A tyrosine on a strand near the target's C terminus sits at the centre of this site, offering a binder both an aromatic ring and a backbone free to hydrogen-bond. The target is a leucine-rich repeat domain-containing protein from Lachnospiraceae, possibly just one domain of it, and the binder is a nanobody. All structures and outcomes here are computed by a structure prediction model, and real binding may differ.

Target sequence: MSDQLNEIGDRAFFGCGSLDLLIIPDSVTKIGQDAFTGTNKQFIIQCSFGSYAEEYARKNKIKYQLV

Starting nanobody: QVQLQESGGGLVQAGGSLRLSCATSTHDPRITIMAWFRQAPGKEREFVAVLYLADSATDYANSVKNRFTISRDNAKNTVYLQMNSLKPEDTAVYYCAASLIYTTDTAESEFGNWGQGTQVTVSS

In silico complex, binder last:
């Protein structure tokens, strides 16, 4: 499953207030509506430089680290 | 750890200009944000300017807008703070800071890497 992850669905992590960290692989090129709405203030996406996840996190004002 | 080294501080008359430099010891591609803070005697450290390295976006404290400019020389691993039209209230120790975590929050607690500071004194 995880080695073929190409998208994160609508509301996939909606309201996940206990989620502190998620690694989003380069294979992910789509993230659905409200996927991270309601996550806690300290939630961090880990992603690669230049990845879709990096751009997504920046545009949506989600904290991220480059791995 | 990221090591930061500030330079360029000194004594200047009001209305004058200074350029501060912040060099990193090595290029570290994990750094996402570089910023300047300052601390006047008896006061808390306060935000001055931030540079977001991915898109070169900048932001400034209201007290320094249109007088200070943060910029970067990618070839030299150096971030600058150009300070124009200096006022006595700009007198402070100026600190360079870096974060490995991208955030739009400019609170000092969001920065884990700091230089030692450089003194700027603006005389009237």
């Amino acid at each position: 499953m995880s080695d073929q992850l190409n998208e994160i669905g609508d509301r996939a992590f909606f309201g996940c207030g206990s989620l502190d960290l998620l690694i989003i692989p380069d294979s992910v090129t789509k993230i659905g509506q409200d996927a991270f709405t309601g996550t806690n203030k300290q939630f961090i996406i880990q992603c690669s430089f230049g990845s879709y996840a990096e751009e997504y996190a920046r545009k949506n004002k989600i904290k991220y680290q480059l791995v | 750890q990221v090591q930061l080294q500030e330079s360029g501080g000194g004594l200047v008359q009001a209305g004058g200009s200074l350029r501060l430099s912040c060099a990193t010891s090595t290029h570290d591609p994990r750094i996402t944000i570089m910023a300047w803070f300052r601390q006047a005697p008896g006061k808390e450290r306060e935000f001055v300017a931030v540079l977001y390295l991915a898109d070169s976006a900048t932001d400034y404290a209201n007290s320094v807008k249109n007088r200070f400019t943060i910029s970067r020389d990618n070839a030299k691993n150096t971030v600058y703070l150009q300070m124009n039209s200096l006022k006595p209230e700009d007198t402070a120790v100026y600190y360079c800071a870096a974060s490995l975590i991208y955030t739009t929050d400019t609170a000092e607690s969001e920065f884990g890497n700091w230089g030692q500071g450089t003194q700027v004194t603006v005389s009237s």

Numbering runs sequentially along each chain and follows no antibody scheme. At the start, the nanobody's CDR3 lies along the strand carrying that tyrosine, Tyr64, while CDR1 meets the target's Leu66 and CDR2 its helical Arg58. The binder's Glu110 forms a salt bridge with the target's Lys63. Mutations are always in the nanobody, and each variant is compared with the parent sequence, the best design up to that point.

## Ile101Ser

Ile101Ser, in CDR3, is predicted to bind much more weakly. The isoleucine rests against the target's Ile44, Lys63 and Gln65. Serine keeps Lys63 and hydrogen-bonds to Gln65 but no longer reaches Ile44, so the new bond seems a poor exchange for hydrophobic cover.

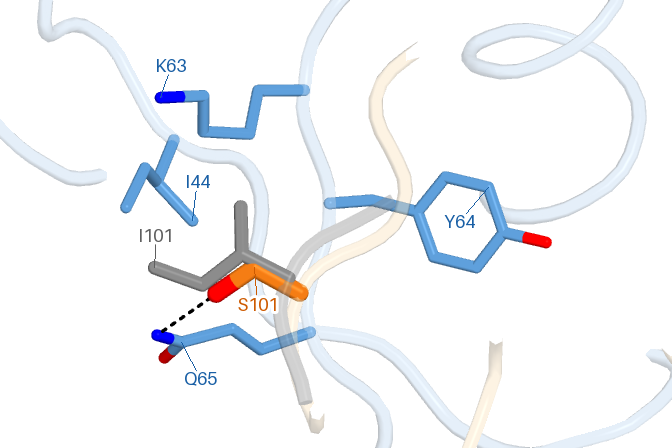
Ile101Ser beside the target's Ile44, Lys63, Tyr64 and Gln65, with the old side chain gray, the new one orange and target residues blue. In every panel, a dashed line is a polar contact in that particular model; the text follows the consensus of the predictions, so the two can differ.

## Leu100Val, Tyr102Gly and Thr103Asn

With Leu100Val, Tyr102Gly and Thr103Asn together in CDR3, predicted binding is far weaker. Valine, like leucine, only grazes the target. Gly102 keeps the backbone hydrogen bond to the target's Tyr64 but loses the ring that lay against Arg58 and Tyr64. Asn103 leaves Lys63 for that same area, hydrogen-bonding to the backbone of Ala57, Arg58 and Ile62. The missing ring is a plausible cause, though this variant cannot isolate it.

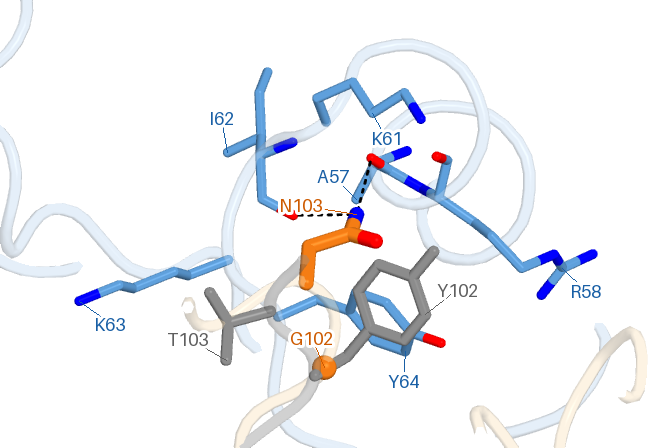
Thr103Asn and Tyr102Gly with the target's Ala57, Arg58, Lys61, Ile62, Lys63 and Tyr64.

## Tyr102Leu

Tyr102Leu alone is also expected to bind much more weakly. The tyrosine's contacts with the target's Arg58 and Tyr64 give way to a complex that cannot be modelled with confidence. Hydrophobicity is apparently insufficient here: a flat ring probably fits against an arginine and a tyrosine better than a branched chain does.

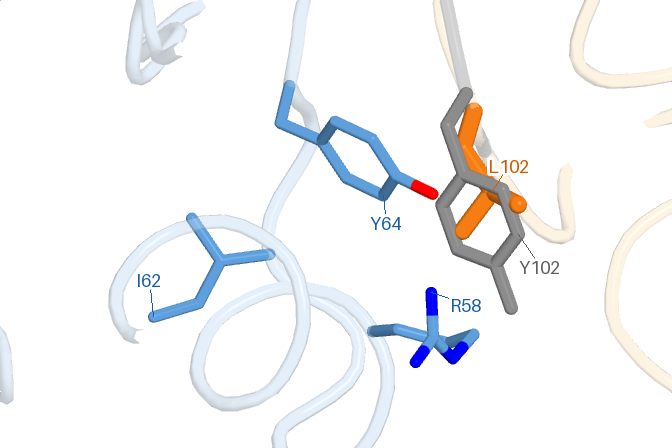
Tyr102Leu near the target's Arg58, Ile62 and Tyr64.

## Arg30Asn

Arg30Asn, in CDR1, leaves predicted binding about the same. Where arginine brushes the target's Leu66, asparagine sits against it and hydrogen-bonds to its backbone. The added contact brings no evident gain, and the parent sequence keeps Arg30.

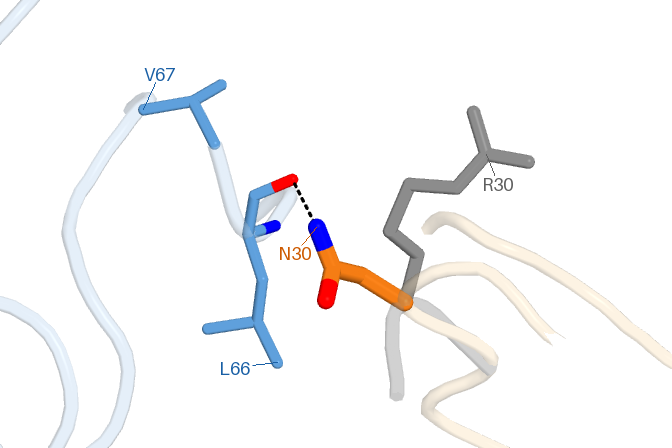
Arg30Asn with the target's Leu66 and Val67.

## Asp55Asn, Ile101Tyr and Tyr102Ile

The combination of Asp55Asn, Ile101Tyr and Tyr102Ile is predicted to bind far more weakly, and its placement on the target is uncertain. It removes a CDR2 charge at the fringe of the target's Arg58, puts a bulky ring where isoleucine met Ile44, and takes the ring from 102. Any of these could contribute, though the last echoes Tyr102Leu.

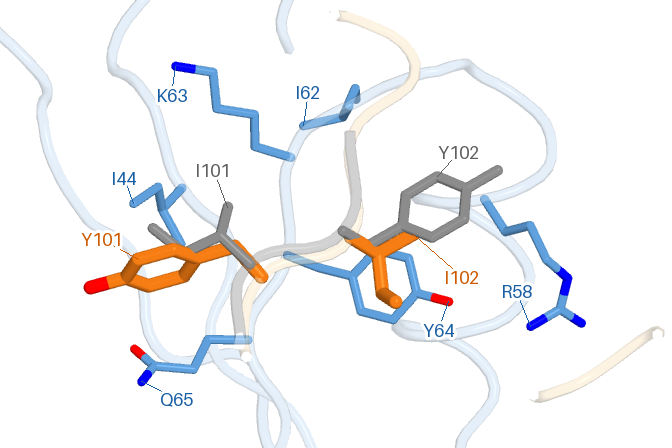
Ile101Tyr and Tyr102Ile among the target's Ile44, Arg58, Ile62, Lys63, Tyr64 and Gln65.

## Thr32Tyr, Ile101Thr and Thr103Ser

Thr32Tyr, Ile101Thr and Thr103Ser give much weaker predicted binding. In CDR1, Tyr32 keeps the target's Leu66, adds Tyr64 and hydrogen-bonds to Glu54. Thr101 retains isoleucine's partners and bonds to Gln65, while Ser103 stays against Lys63. The binder's Ala54 does slip away from Arg58, but the contacts do not readily explain so large a drop.

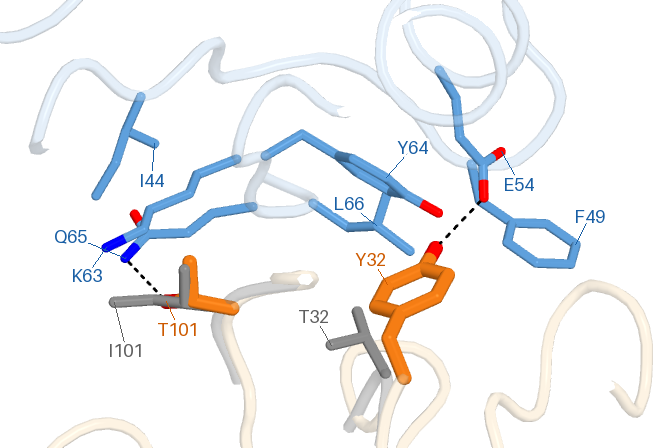
Ile101Thr and Thr32Tyr with the target's Ile44, Phe49, Glu54, Lys63, Tyr64, Gln65 and Leu66.

## Leu100Gly, Tyr102Ser and Thr104Val

A variant carrying Leu100Gly, Tyr102Ser and Thr104Val is expected to bind far more weakly, with no reliable bound arrangement. Leu100 and Thr104 make only glancing contacts in the parent sequence, so suspicion falls on the lost ring at 102, although glycine could also loosen CDR3.

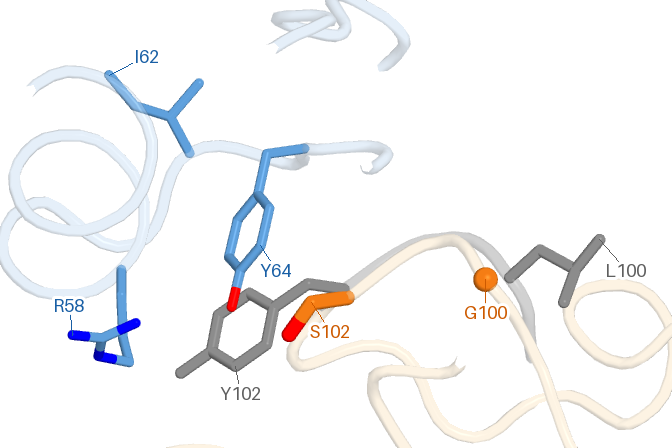
Tyr102Ser and Leu100Gly, shown with the target's Arg58, Ile62 and Tyr64.

## Pro29Phe

Pro29Phe, in CDR1, is predicted to bind more tightly. Proline hardly reaches the target's Leu66, whereas phenylalanine settles against it, presumably burying more of that hydrophobic side chain. This variant becomes the parent sequence.

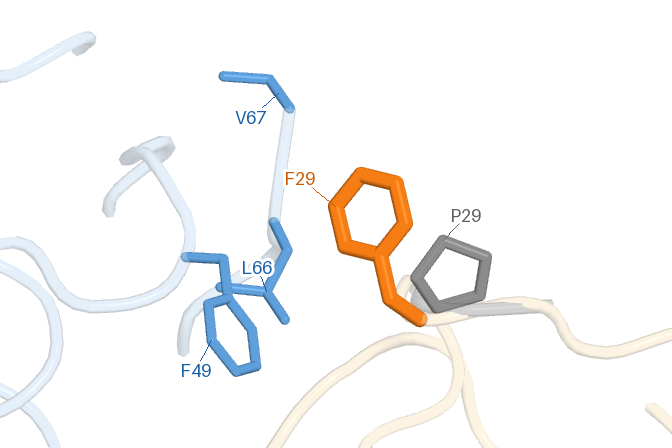
Pro29Phe next to the target's Phe49, Leu66 and Val67.

## Phe29Met, Leu100Pro and Tyr102Arg

Predicted binding is much weaker with Phe29Met, Leu100Pro and Tyr102Arg, and the model finds no convincing complex. The rings that met the target's Leu66 and Tyr64 are both gone, proline constrains the CDR3 backbone, and Arg102 would bring positive charge toward the target's Arg58. These effects cannot be separated.

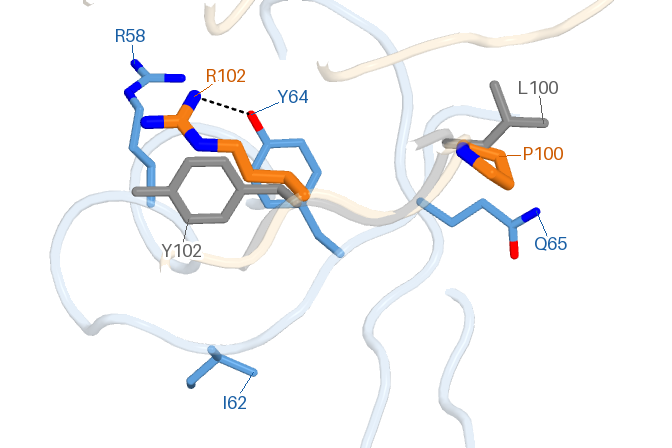
Tyr102Arg and Leu100Pro near the target's Arg58, Ile62, Tyr64 and Gln65.

## Thr32Leu

With Thr32Leu, the nanobody is expected to bind more tightly. Threonine contacts the target's Leu66, while leucine spans both Leu66 and Tyr64, probably a better match for their nonpolar surface. Tyrosine reached both too, but its accompanying mutations prevent a fair comparison. Leu32 joins Phe29 in the parent sequence.

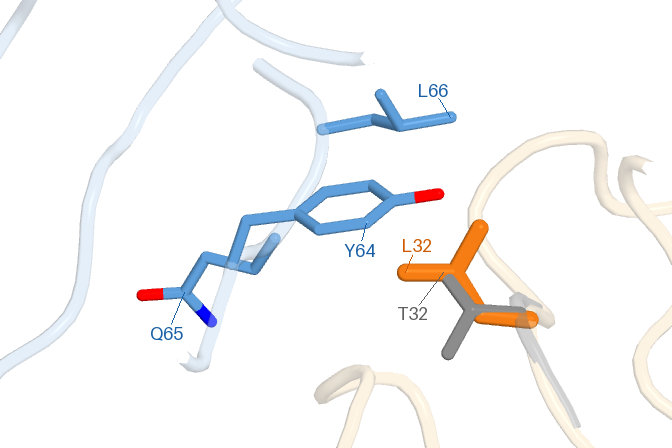
Thr32Leu with the target's Tyr64, Gln65 and Leu66.

## Ala107Ser

Ala107Ser makes little difference to predicted binding. Neither side chain at this CDR3 position has a lasting contact with the target, and alanine stays.

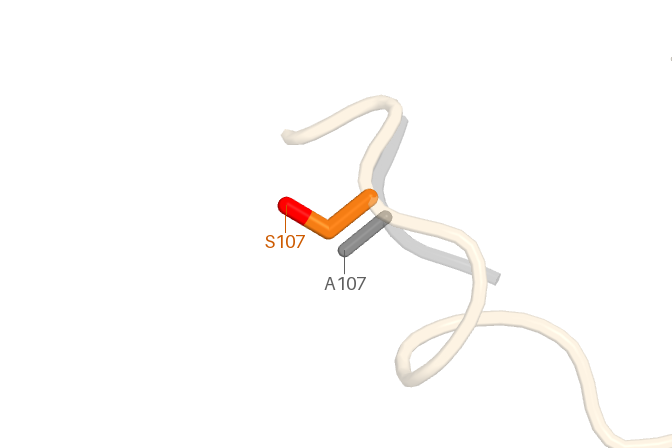
Ala107Ser, with no target residue near enough to draw.

## Phe29Trp

Phe29Trp is predicted to bind about as tightly as the parent sequence. The larger ring keeps the target's Leu66 and extends to Val67, which suggests that covering Leu66 provides most of the benefit. Phe29 is retained.

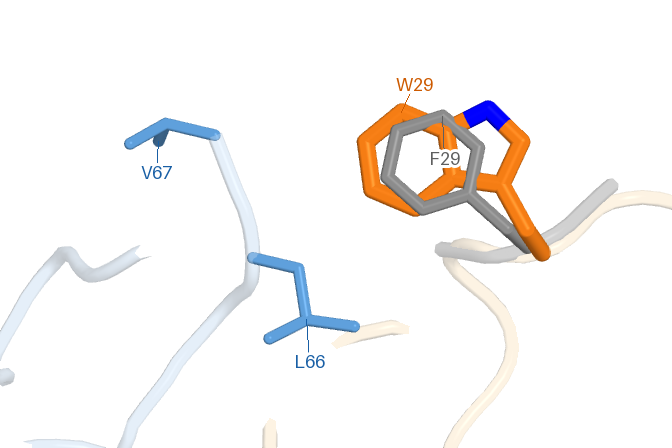
Phe29Trp beside the target's Leu66 and Val67.

## Phe29Pro, Ile101Thr and Thr104Gly

Together, Phe29Pro, Ile101Thr and Thr104Gly are expected to bind more weakly. Proline again only skims the target's Leu66, and glycine gives up the contact that Thr104 now makes with Lys61. Thr101 keeps Ile44, Lys63 and Gln65, adding a hydrogen bond to the last. Undoing Pro29Phe could account for the decline, but the other mutations may share in it.

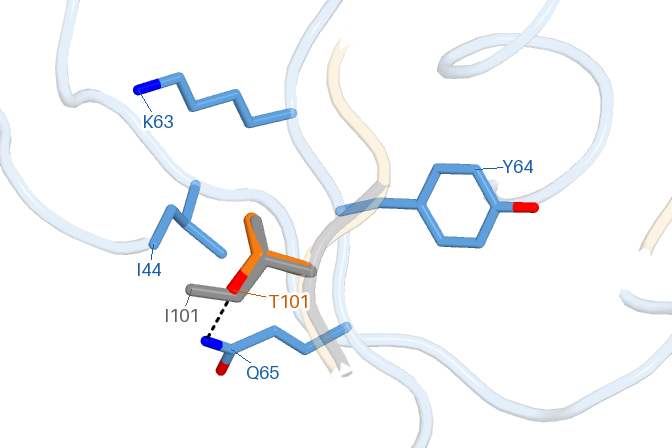
Ile101Thr with the target's Ile44, Lys63, Tyr64 and Gln65.

## Leu100Ser

Leu100Ser leaves predicted binding essentially unchanged. Both residues lie just at the edge of the target's Tyr64 and Gln65, so leucine's bulk seems to contribute little. The parent sequence keeps Leu100.

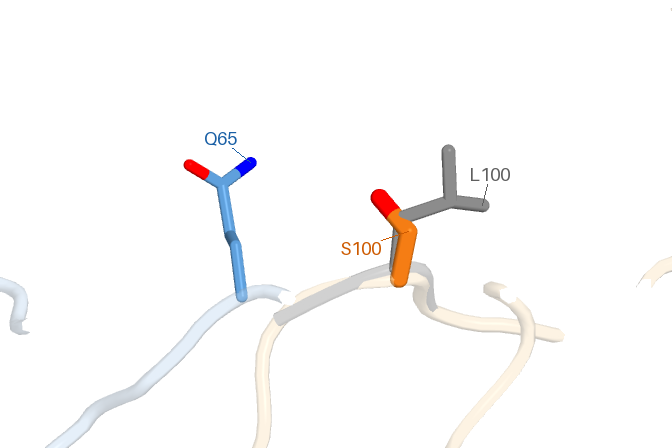
Leu100Ser near the target's Gln65.

## Leu100Arg

Leu100Arg is predicted to bind much more weakly. Arginine makes the same faint contacts with the target's Tyr64 and Gln65, but the whole nanobody shifts. Its Ala54 gains the target's Phe49 and its Tyr102 gains Leu66, while Phe29 and Leu32 both leave Leu66 and Leu32 also loses Tyr64. Since serine is tolerated, arginine's length or charge is the likelier problem, apparently costing CDR1 its hold.

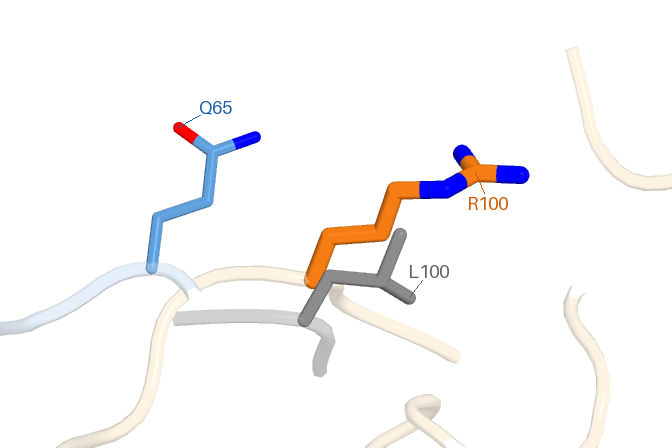
Leu100Arg near the target's Gln65.

## Ala54Arg, Ile101Val and Tyr102Trp

Ala54Arg, Ile101Val and Tyr102Trp yield tighter predicted binding. In CDR2, where alanine is by now only marginally in contact, Arg54 lies against the target's Phe49 and forms a salt bridge with Glu54, despite the like charge of Arg58 nearby. Val101 preserves isoleucine's contacts. Trp102 keeps Arg58, Tyr64 and the backbone hydrogen bond, and spreads onto Lys61 and Ile62. In CDR1, Phe29 also gains the target's Phe49, and Arg30 closes onto Leu66. The salt bridge and broader ring are both plausible contributors, but neither is tested alone. All three mutations enter the parent sequence.

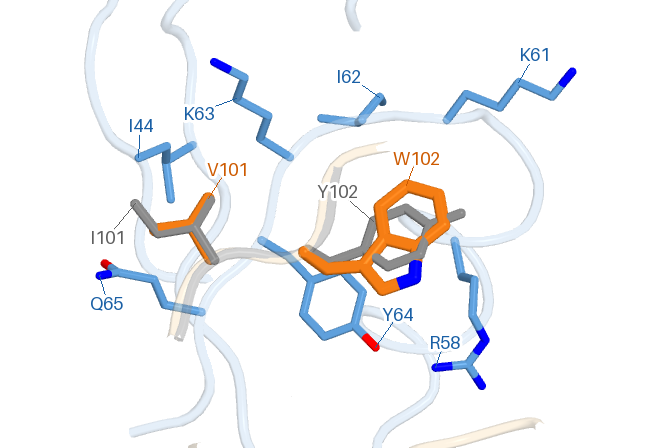
Tyr102Trp and Ile101Val with the target's Ile44, Arg58, Lys61, Ile62, Lys63, Tyr64 and Gln65.

## Phe29Tyr

For Phe29Tyr, predicted binding stays about level. Either ring contacts the target's Phe49 and Leu66, and the hydroxyl adds no apparent interaction, so phenylalanine remains.

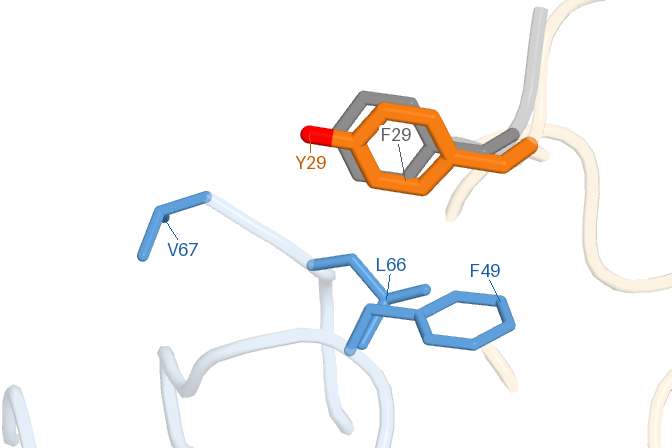
Phe29Tyr with the target's Phe49, Leu66 and Val67.

## What the target wants

The best design carries Pro29Phe, Thr32Leu, Ala54Arg, Ile101Val and Tyr102Trp. Its interface is modelled with confidence, and it is predicted to bind far more tightly than the starting nanobody.

Final sequence: QVQLQESGGGLVQAGGSLRLSCATSTHDFRILIMAWFRQAPGKEREFVAVLYLRDSATDYANSVKNRFTISRDNAKNTVYLQMNSLKPEDTAVYYCAASLVWTTDTAESEFGNWGQGTQVTVSS

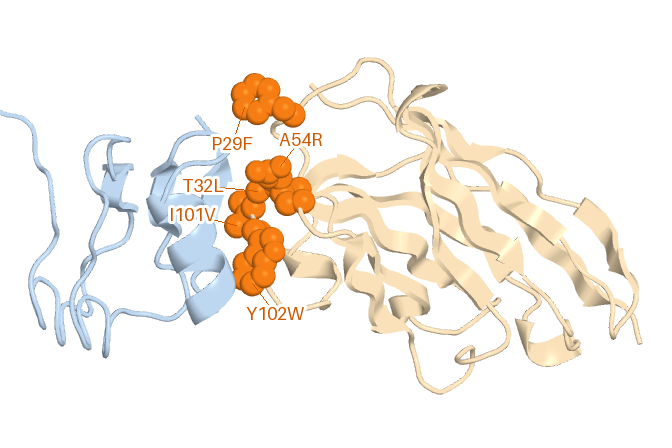
The whole final complex, with the target pale blue, the binder pale orange and side chains that differ from the start as orange spheres.

The predictions favor a large aromatic residue at binder position 102, lying against the target's Arg58 and Tyr64 and paired with the Tyr64 backbone. Beside it, 101 suits a branched hydrophobic side chain that reaches Ile44. In CDR1, they favor covering the target's Leu66 with an aromatic ring at 29, where phenylalanine, tyrosine and tryptophan perform alike, and with leucine at 32, which also meets Tyr64.

Around this core, the binder's Arg54 and Glu110 complement the target's Glu54 and Lys63, and Thr103 and Thr104 rest against Lys63 and Lys61, though their individual worth is untested. Binder positions 30, 100 and 107 tolerate the small polar replacements tried alone.

The predictions argue against removing the ring at 102, shrinking 101 to serine or placing arginine at 100. They also give no reason to trade hydrophobic contact for an extra hydrogen bond, since no variant that adds such a bond is predicted to bind more tightly for it.